The target is the ribosome maturation factor RimM from Alphaproteobacteria.

Target sequence: MKKELIHVGKFGKPLGLKGEVRIIMFLENIDVFKKLDPYLDSYGKKNWIFEYLKMNGEKLVGKLYNCNSRECVEKFCGHNIYVKKNSFPKIKKNQYYIHDLIDCNVININNKKIGKIKNIENYGAGNLINILKTNGEDFYIPMNEDNIYKINLKEKLIIINPIKGIIN

Starting minibinder sequence: DSIKVVRKGNHVIIIIWVPYRAREGGRERDREAVIVLKIPYRRGVRTRRVRVRLPNGRERTFTVRLPQ

Co-folded model of the target and the binder:
Amino acid sequence: MKKELIHVGKFGKPLGLKGEVRIIMFLENIDVFKKLDPYLDSYGKKNWIFEYLKMNGEKLVGKLYNCNSRECVEKFCGHNIYVKKNSFPKIKKNQYYIHDLIDCNVININNKKIGKIKNIENYGAGNLINILKTNGEDFYIPMNEDNIYKINLKEKLIIINPIKGIIN
Amino acid sequence: DSIKVVRKGNHVIIIIWVPYRAREGGRERDREAVIVLKIPYRRGVRTRRVRVRLPNGRERTFTVRLPQ
Repeated sequence: MKKELIHVGKFGKPLGLKGEVRIIMFLENIDVFKKLDPYLDSYGKKNWIFEYLKMNGEKLVGKLYNCNSRECVEKFCGHNIYVKKNSFPKIKKNQYYIHDLIDCNVININNKKIGKIKNIENYGAGNLINILKTNGEDFYIPMNEDNIYKINLKEKLIIINPIKGIIN
Repeated sequence: DSIKVVRKGNHVIIIIWVPYRAREGGRERDREAVIVLKIPYRRGVRTRRVRVRLPNGRERTFTVRLPQ
């Protein structure tokens, strides 16, 4: 993995006829998202330059520079938005960025090895942690205090106590 | 209660928000648990039952409608 590119969002549907587009943000904090320039494609080559990013109700809306029509925006719908890892502001001690969790080892509160964090995903309901178990199967837990007991980034270790659903 | 169901390729992601009451510092507080499951997508399977043990010790059961 050559570059430290972090997947932070995705272009959604065009809004109106003048080049606005929904941005699906994978971060919870728009103020952090706005500071992450430059915004890149998955190869780190295309630079998405925003005239503005704003909240319209619960939706994040963006307008790209020199992209002033629905036809222009349609070329980018569904494209993923990345930034360099070093674009993130430094955080206070004992806090973490979600992307720092990727590849951390996962154990449960009984010290049983579960697997590794594969990805962070958001389906419109907050961040979900995708964990790849040692048996090759994966599952999701919500990123909240009910499911995550402790995070130790220095040791790349996450301790979980998930609320489990059982399907019959 | 709220349930969101998302199909992703050959899998279905089920997200359930469950309100419950919890005691914190001697007081009863309203809380919301979020449960997430991933199951295979199967044509013709219209519902699944999901059982959850909440942090307050109570169990809840949901019938979840799946995408066709």

All structures and binding effects described here are computed rather than measured, and may be mistaken.

The binder substitution R48L leaves predicted binding essentially unchanged. On strand 4, leucine rests against the target's Ile167 as arginine does. The binder's Val50 gains contact with target Gly165, while its Leu37 and Ile39 lose touch with Ile167. The starting design remains the parent, the design on which the next mutant is built.

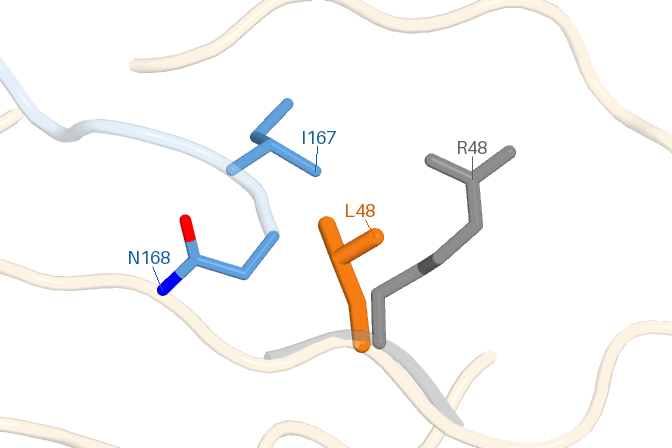
R48L beside Ile167 and Asn168, with the old side chain gray, the new one orange and target residues blue. Throughout, dashed lines are the polar contacts of just the one model drawn; a bond that most other predictions lack is treated as absent in the text.

The mutant K8I+I35D+R51D ranks lower and is set aside. In the parent, Lys8 forms a salt bridge with target Glu121 and a hydrogen bond to Tyr123, Ile35 lies against target Ile163, and Arg51 pairs its backbone with that of target Ile166. The mutant cannot be placed reliably. Acidic groups near these isoleucines may be costly, but so may the loss of the lysine.

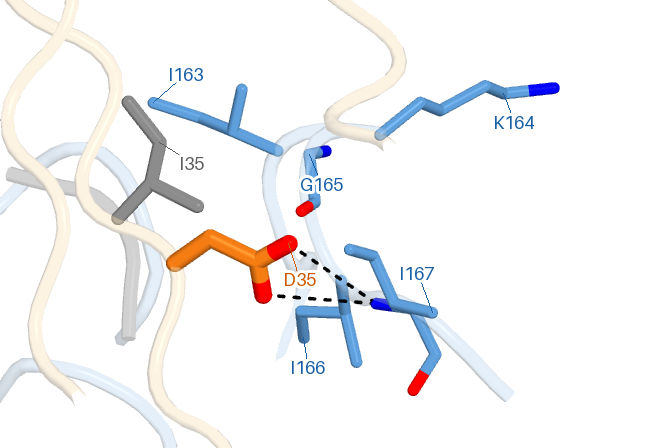
I35D with the target segment from Ile163 to Ile167.

For R48Y, the predicted effect is neutral, and the parent is kept. Tyrosine meets the target's Ile167, just as arginine and leucine do, which suggests that this contact asks little of side-chain shape or charge.

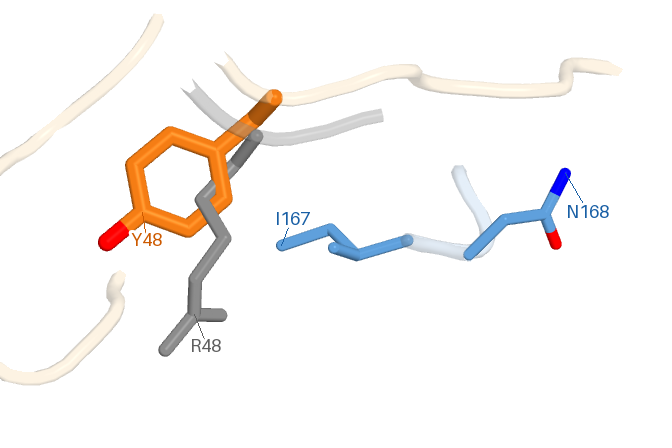
R48Y next to target Ile167 and Asn168.

I13D+E32D+K38F is disfavored by the calculation and is dropped. The parent's Ile13 sits against target Tyr123 and Tyr140, its Lys38 lies along Tyr140 and pairs with the charge of target Asp138, and its Glu32 only grazes target Asp146. No dependable binding geometry emerges for the mutant. A carboxylate facing aromatic rings and a missing salt bridge are both plausible causes.

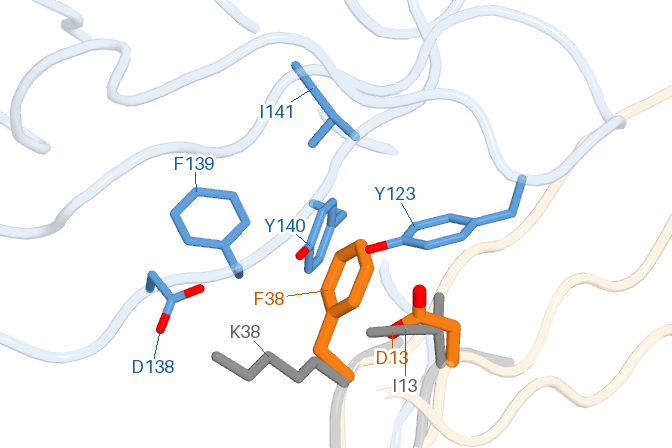
K38F and I13D, overlaid on the parent's pose, near target Tyr123, Asp138 and Tyr140.

L37A ranks level with the parent and is not adopted. Shortening this strand 3 side chain gives up contact with target Gly165 but preserves that with Ile167, so leucine's extra bulk seems to contribute little.

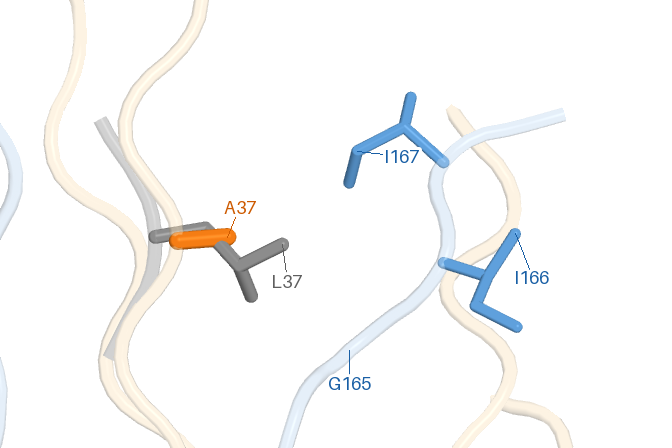
L37A facing target Gly165, Ile166 and Ile167.

I35Y is predicted to boost binding, and this mutant becomes the parent. Where isoleucine on strand 3 touches target Ile163, tyrosine covers Gly165 and Ile166. The binder's Leu37 shifts from Gly165 and Ile167 to Ile166, and its Arg51 gains packing and a backbone hydrogen bond with Ile167, although Lys8 loses its hydrogen bond to target Tyr123. A broad ring may suit the backbone left accessible by glycine, helping this target loop settle along binder strand 4.

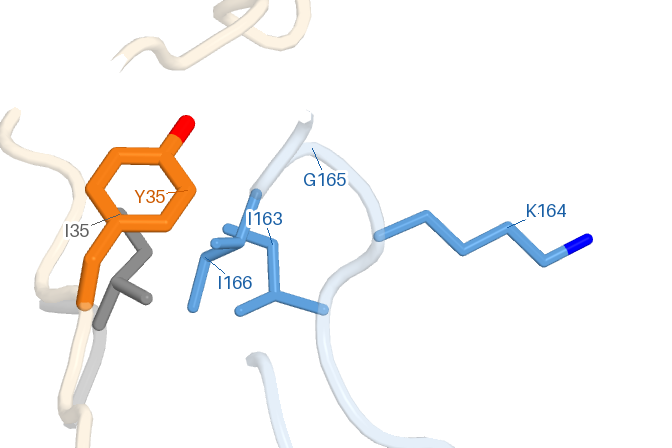
I35Y with target Ile163, Lys164, Gly165 and Ile166.

The E59W mutant is a poorer predicted binder, so Glu59 stays on strand 5. Tryptophan still reaches the target's Ile167, but the binder's Arg51 and Arg53 no longer pack against that residue, and its Tyr35 loses target Gly165. The bulky indole may disturb how neighboring side chains hold the loop.

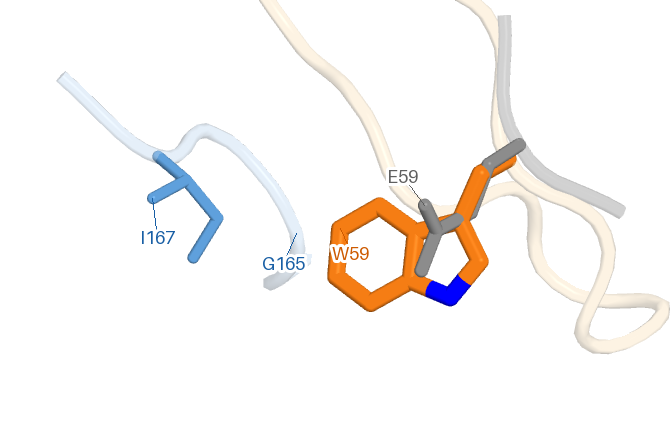
E59W near target Gly165 and Ile167.

The predicted effect of K38F+V52N+R53I is negative, and the parent stands. Phe38 touches target Asp138 and Tyr140 but cannot form lysine's salt bridge. Polar Asn52 only brushes target Gly165 and Ile166, whereas valine packs against Ile166. Ile53 retains the backbone hydrogen bond to Gly165 and the contact with target Ile167, which the binder's Glu59 loses. Either lost charge pairing or looser nonpolar packing could be responsible, since no substitution is isolated.

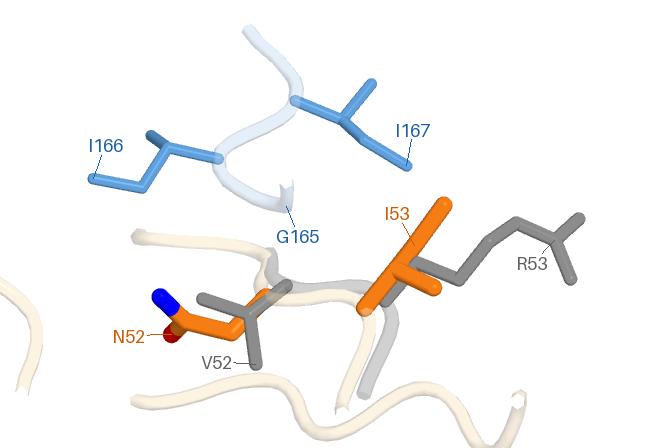
R53I and V52N alongside target Gly165, Ile166 and Ile167.

A33I ranks higher and is carried forward with I35Y. Alanine on strand 3 scarcely reaches the target's Ile163, while isoleucine packs against it. The gain probably comes from burying additional hydrophobic surface without sacrificing existing contacts.

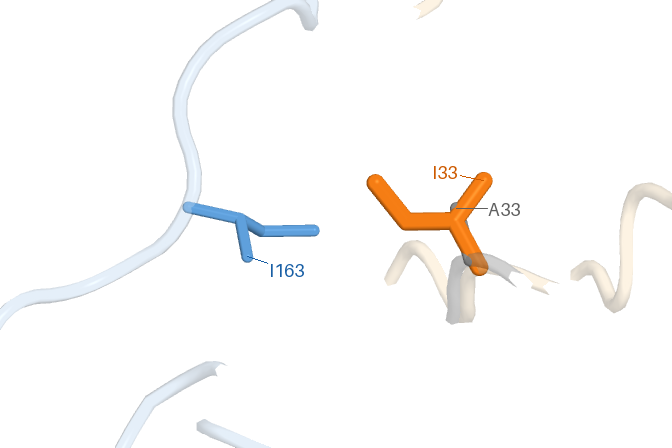
A33I opposite target Ile163.

L37F makes no clear difference to predicted binding and is not retained. Phenylalanine takes over leucine's contact with target Ile166, while the binder's Val52 loses that residue and its Tyr35 loses target Gly165. Together with the earlier alanine mutant, this suggests that position 37 tolerates a range of sizes.

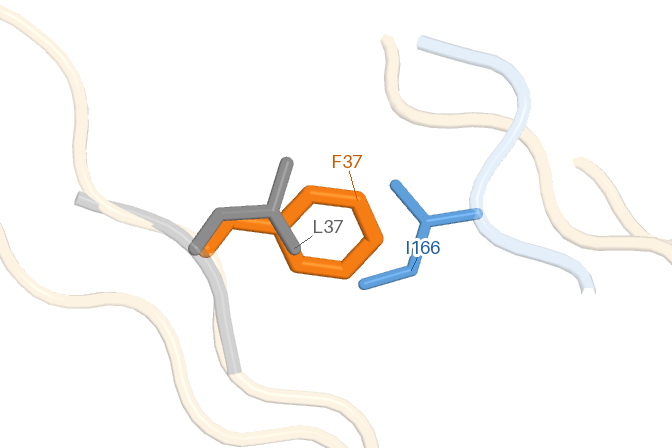
L37F by target Ile166, with the parent overlaid on the mutant's pose.

I13Y+Y35R+V52L is predicted to diminish binding sharply and is discarded. It alters both the binder's Ile13, which faces target Tyr123 and Tyr140, and its hold on the target loop, where Tyr35 now spans Ile163, Gly165 and Ile166 and binder Val52 adjoins Ile166. The mutant's placement is too uncertain to assign new contacts. Crowding at position 13 or a charge against the nonpolar loop might each contribute.

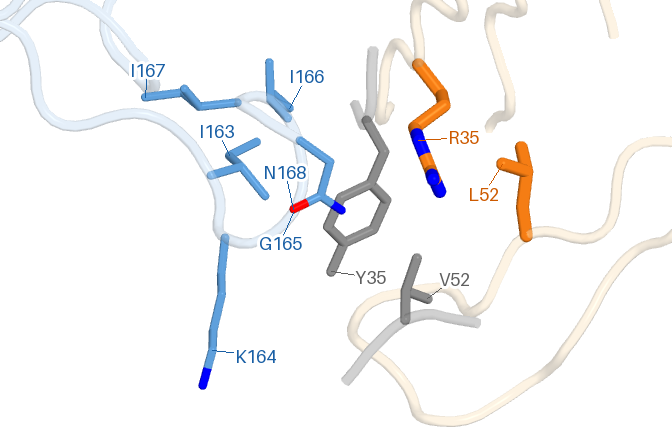
Y35R and V52L with the target segment from Ile163 to Asn168.

I13F ranks far lower than the parent, which keeps its isoleucine. On strand 2, Ile13 contacts both target Tyr123 and Tyr140, but phenylalanine contacts only Tyr140. The binder's Val36 also parts from target Leu128, and its Lys38 from Tyr140. New hydrogen bonds from binder Lys8 to both tyrosines do not compensate. The ring is probably too large or too flat for this site, which may also apply to the earlier mutant containing I13Y.

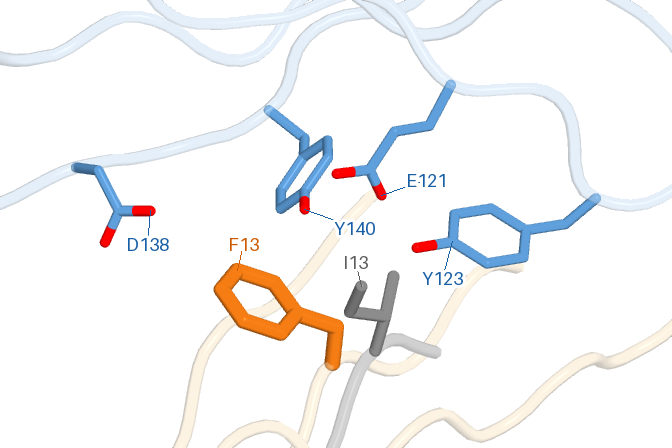
I13F among target Glu121, Tyr123, Asp138 and Tyr140.

The calculation disfavors V36N, leaving the parent in place. Valine on strand 3 nestles among the target's Leu128, Tyr140 and Pro142. Asparagine stays against Tyr140 and hydrogen bonds to its backbone, but gives up Leu128 and Pro142. The new bond apparently cannot repay the lost packing and the cost of stripping water from an amide.

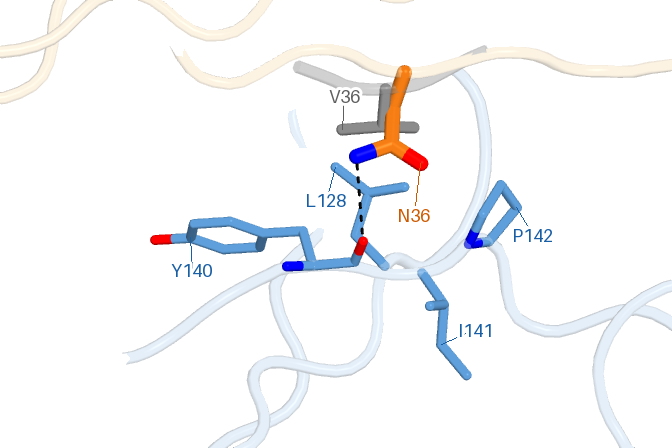
V36N with target Leu128, Tyr140 and Pro142.

With E59L, the ranking hardly moves and the parent is unchanged. Leucine makes only glancing contact with target Ile167, against which glutamate packs. The binder's Tyr35 loses target Gly165, and its Arg53 loses Ile167. These losses also occur with E59W, so they alone do not explain that mutant's lower rank.

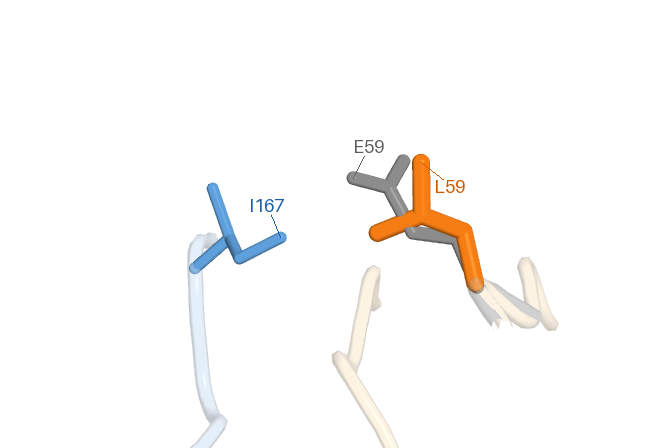
E59L beside target Ile167.

W17T+P19R+V34Q is a better predicted binder and becomes the parent. On strand 3, Gln34 keeps valine's contact with target Pro142 and adds a hydrogen bond to the backbone of Ala125. On strand 2, Thr17 gives up tryptophan's contact with Ala125, and position 19 has no stable target contact before or after. The binder's Lys4 also loses its bond to the backbone of target Tyr123. Glutamine's longer, polar side chain offers a plausible explanation, but the three substitutions are only assessed together.

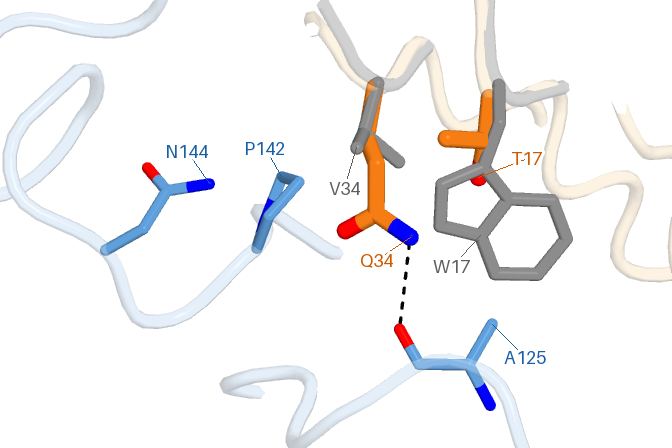
V34Q and W17T near target Ala125, Pro142 and Asn144.

For V6Y+I13Y+R53Y, the predicted effect is strongly negative, and the mutant is rejected. In the parent, Val6 and Ile13 share target Tyr123, Ile13 also meets target Tyr140, and Arg53 bonds through its backbone to target Gly165 while lying against Ile167. The mutant has no trustworthy modelled pose. Crowding at position 13 would agree with I13F, though the other tyrosines may contribute.

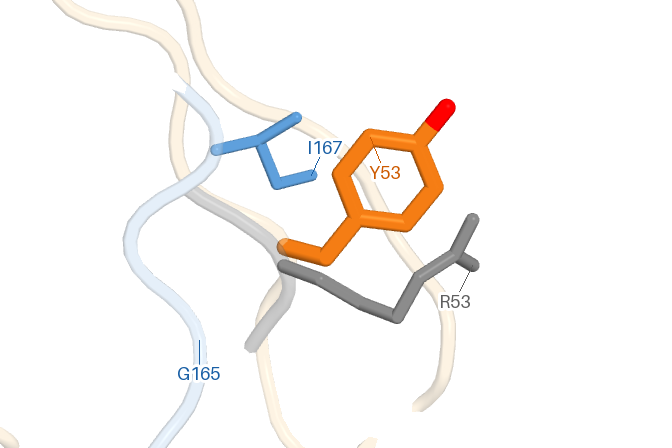
R53Y, overlaid on the parent's pose, by target Gly165 and Ile167.

The best design overall carries W17T+P19R+A33I+V34Q+I35Y. It ranks far higher than the starting design, and its interface is predicted with confidence.

Final sequence: DSIKVVRKGNHVIIIITVRYRAREGGRERDREIQYVLKIPYRRGVRTRRVRVRLPNGRERTFTVRLPQ

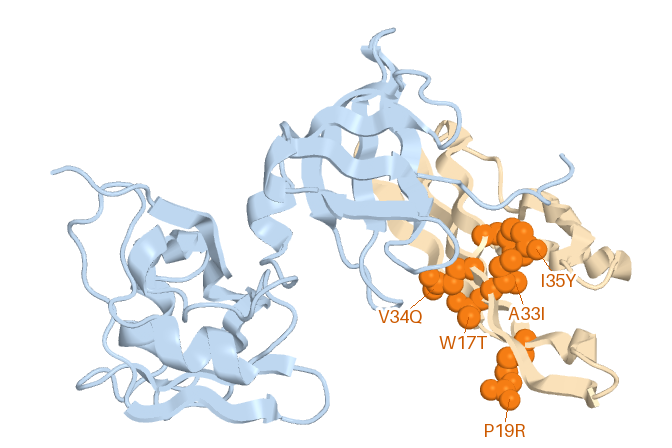
The final complex, with the target pale blue, the binder pale orange and side chains that differ from the start as orange spheres.

The predictions favor a binder that covers two largely nonpolar regions of RimM. The first, formed by target Tyr123, Leu128, Tyr140 and Pro142, takes compact aliphatic side chains: the binder's Val6, Ile13, Ile15 and Val36. At its edges, binder Lys8 and Lys38 pair with target Glu121 and Asp138, and binder Gln34 reaches the backbone of target Ala125, although none of these polar residues is varied alone.

The second region is the target loop from Ile163 to Ile167. Here the calculation favors isoleucine over alanine at binder position 33 and tyrosine over isoleucine at 35. The binder's Val52 adds nonpolar packing, and the backbones of its Arg51 and Arg53 pair with the loop. Binder positions 37 and 48 accept the replacements tried without benefit. The predictions argue most strongly against an aromatic ring at position 13, and also against a polar amide at 36 or tryptophan at 59. More tentatively, they discourage removing the salt-bridging lysines or placing a charge at position 35.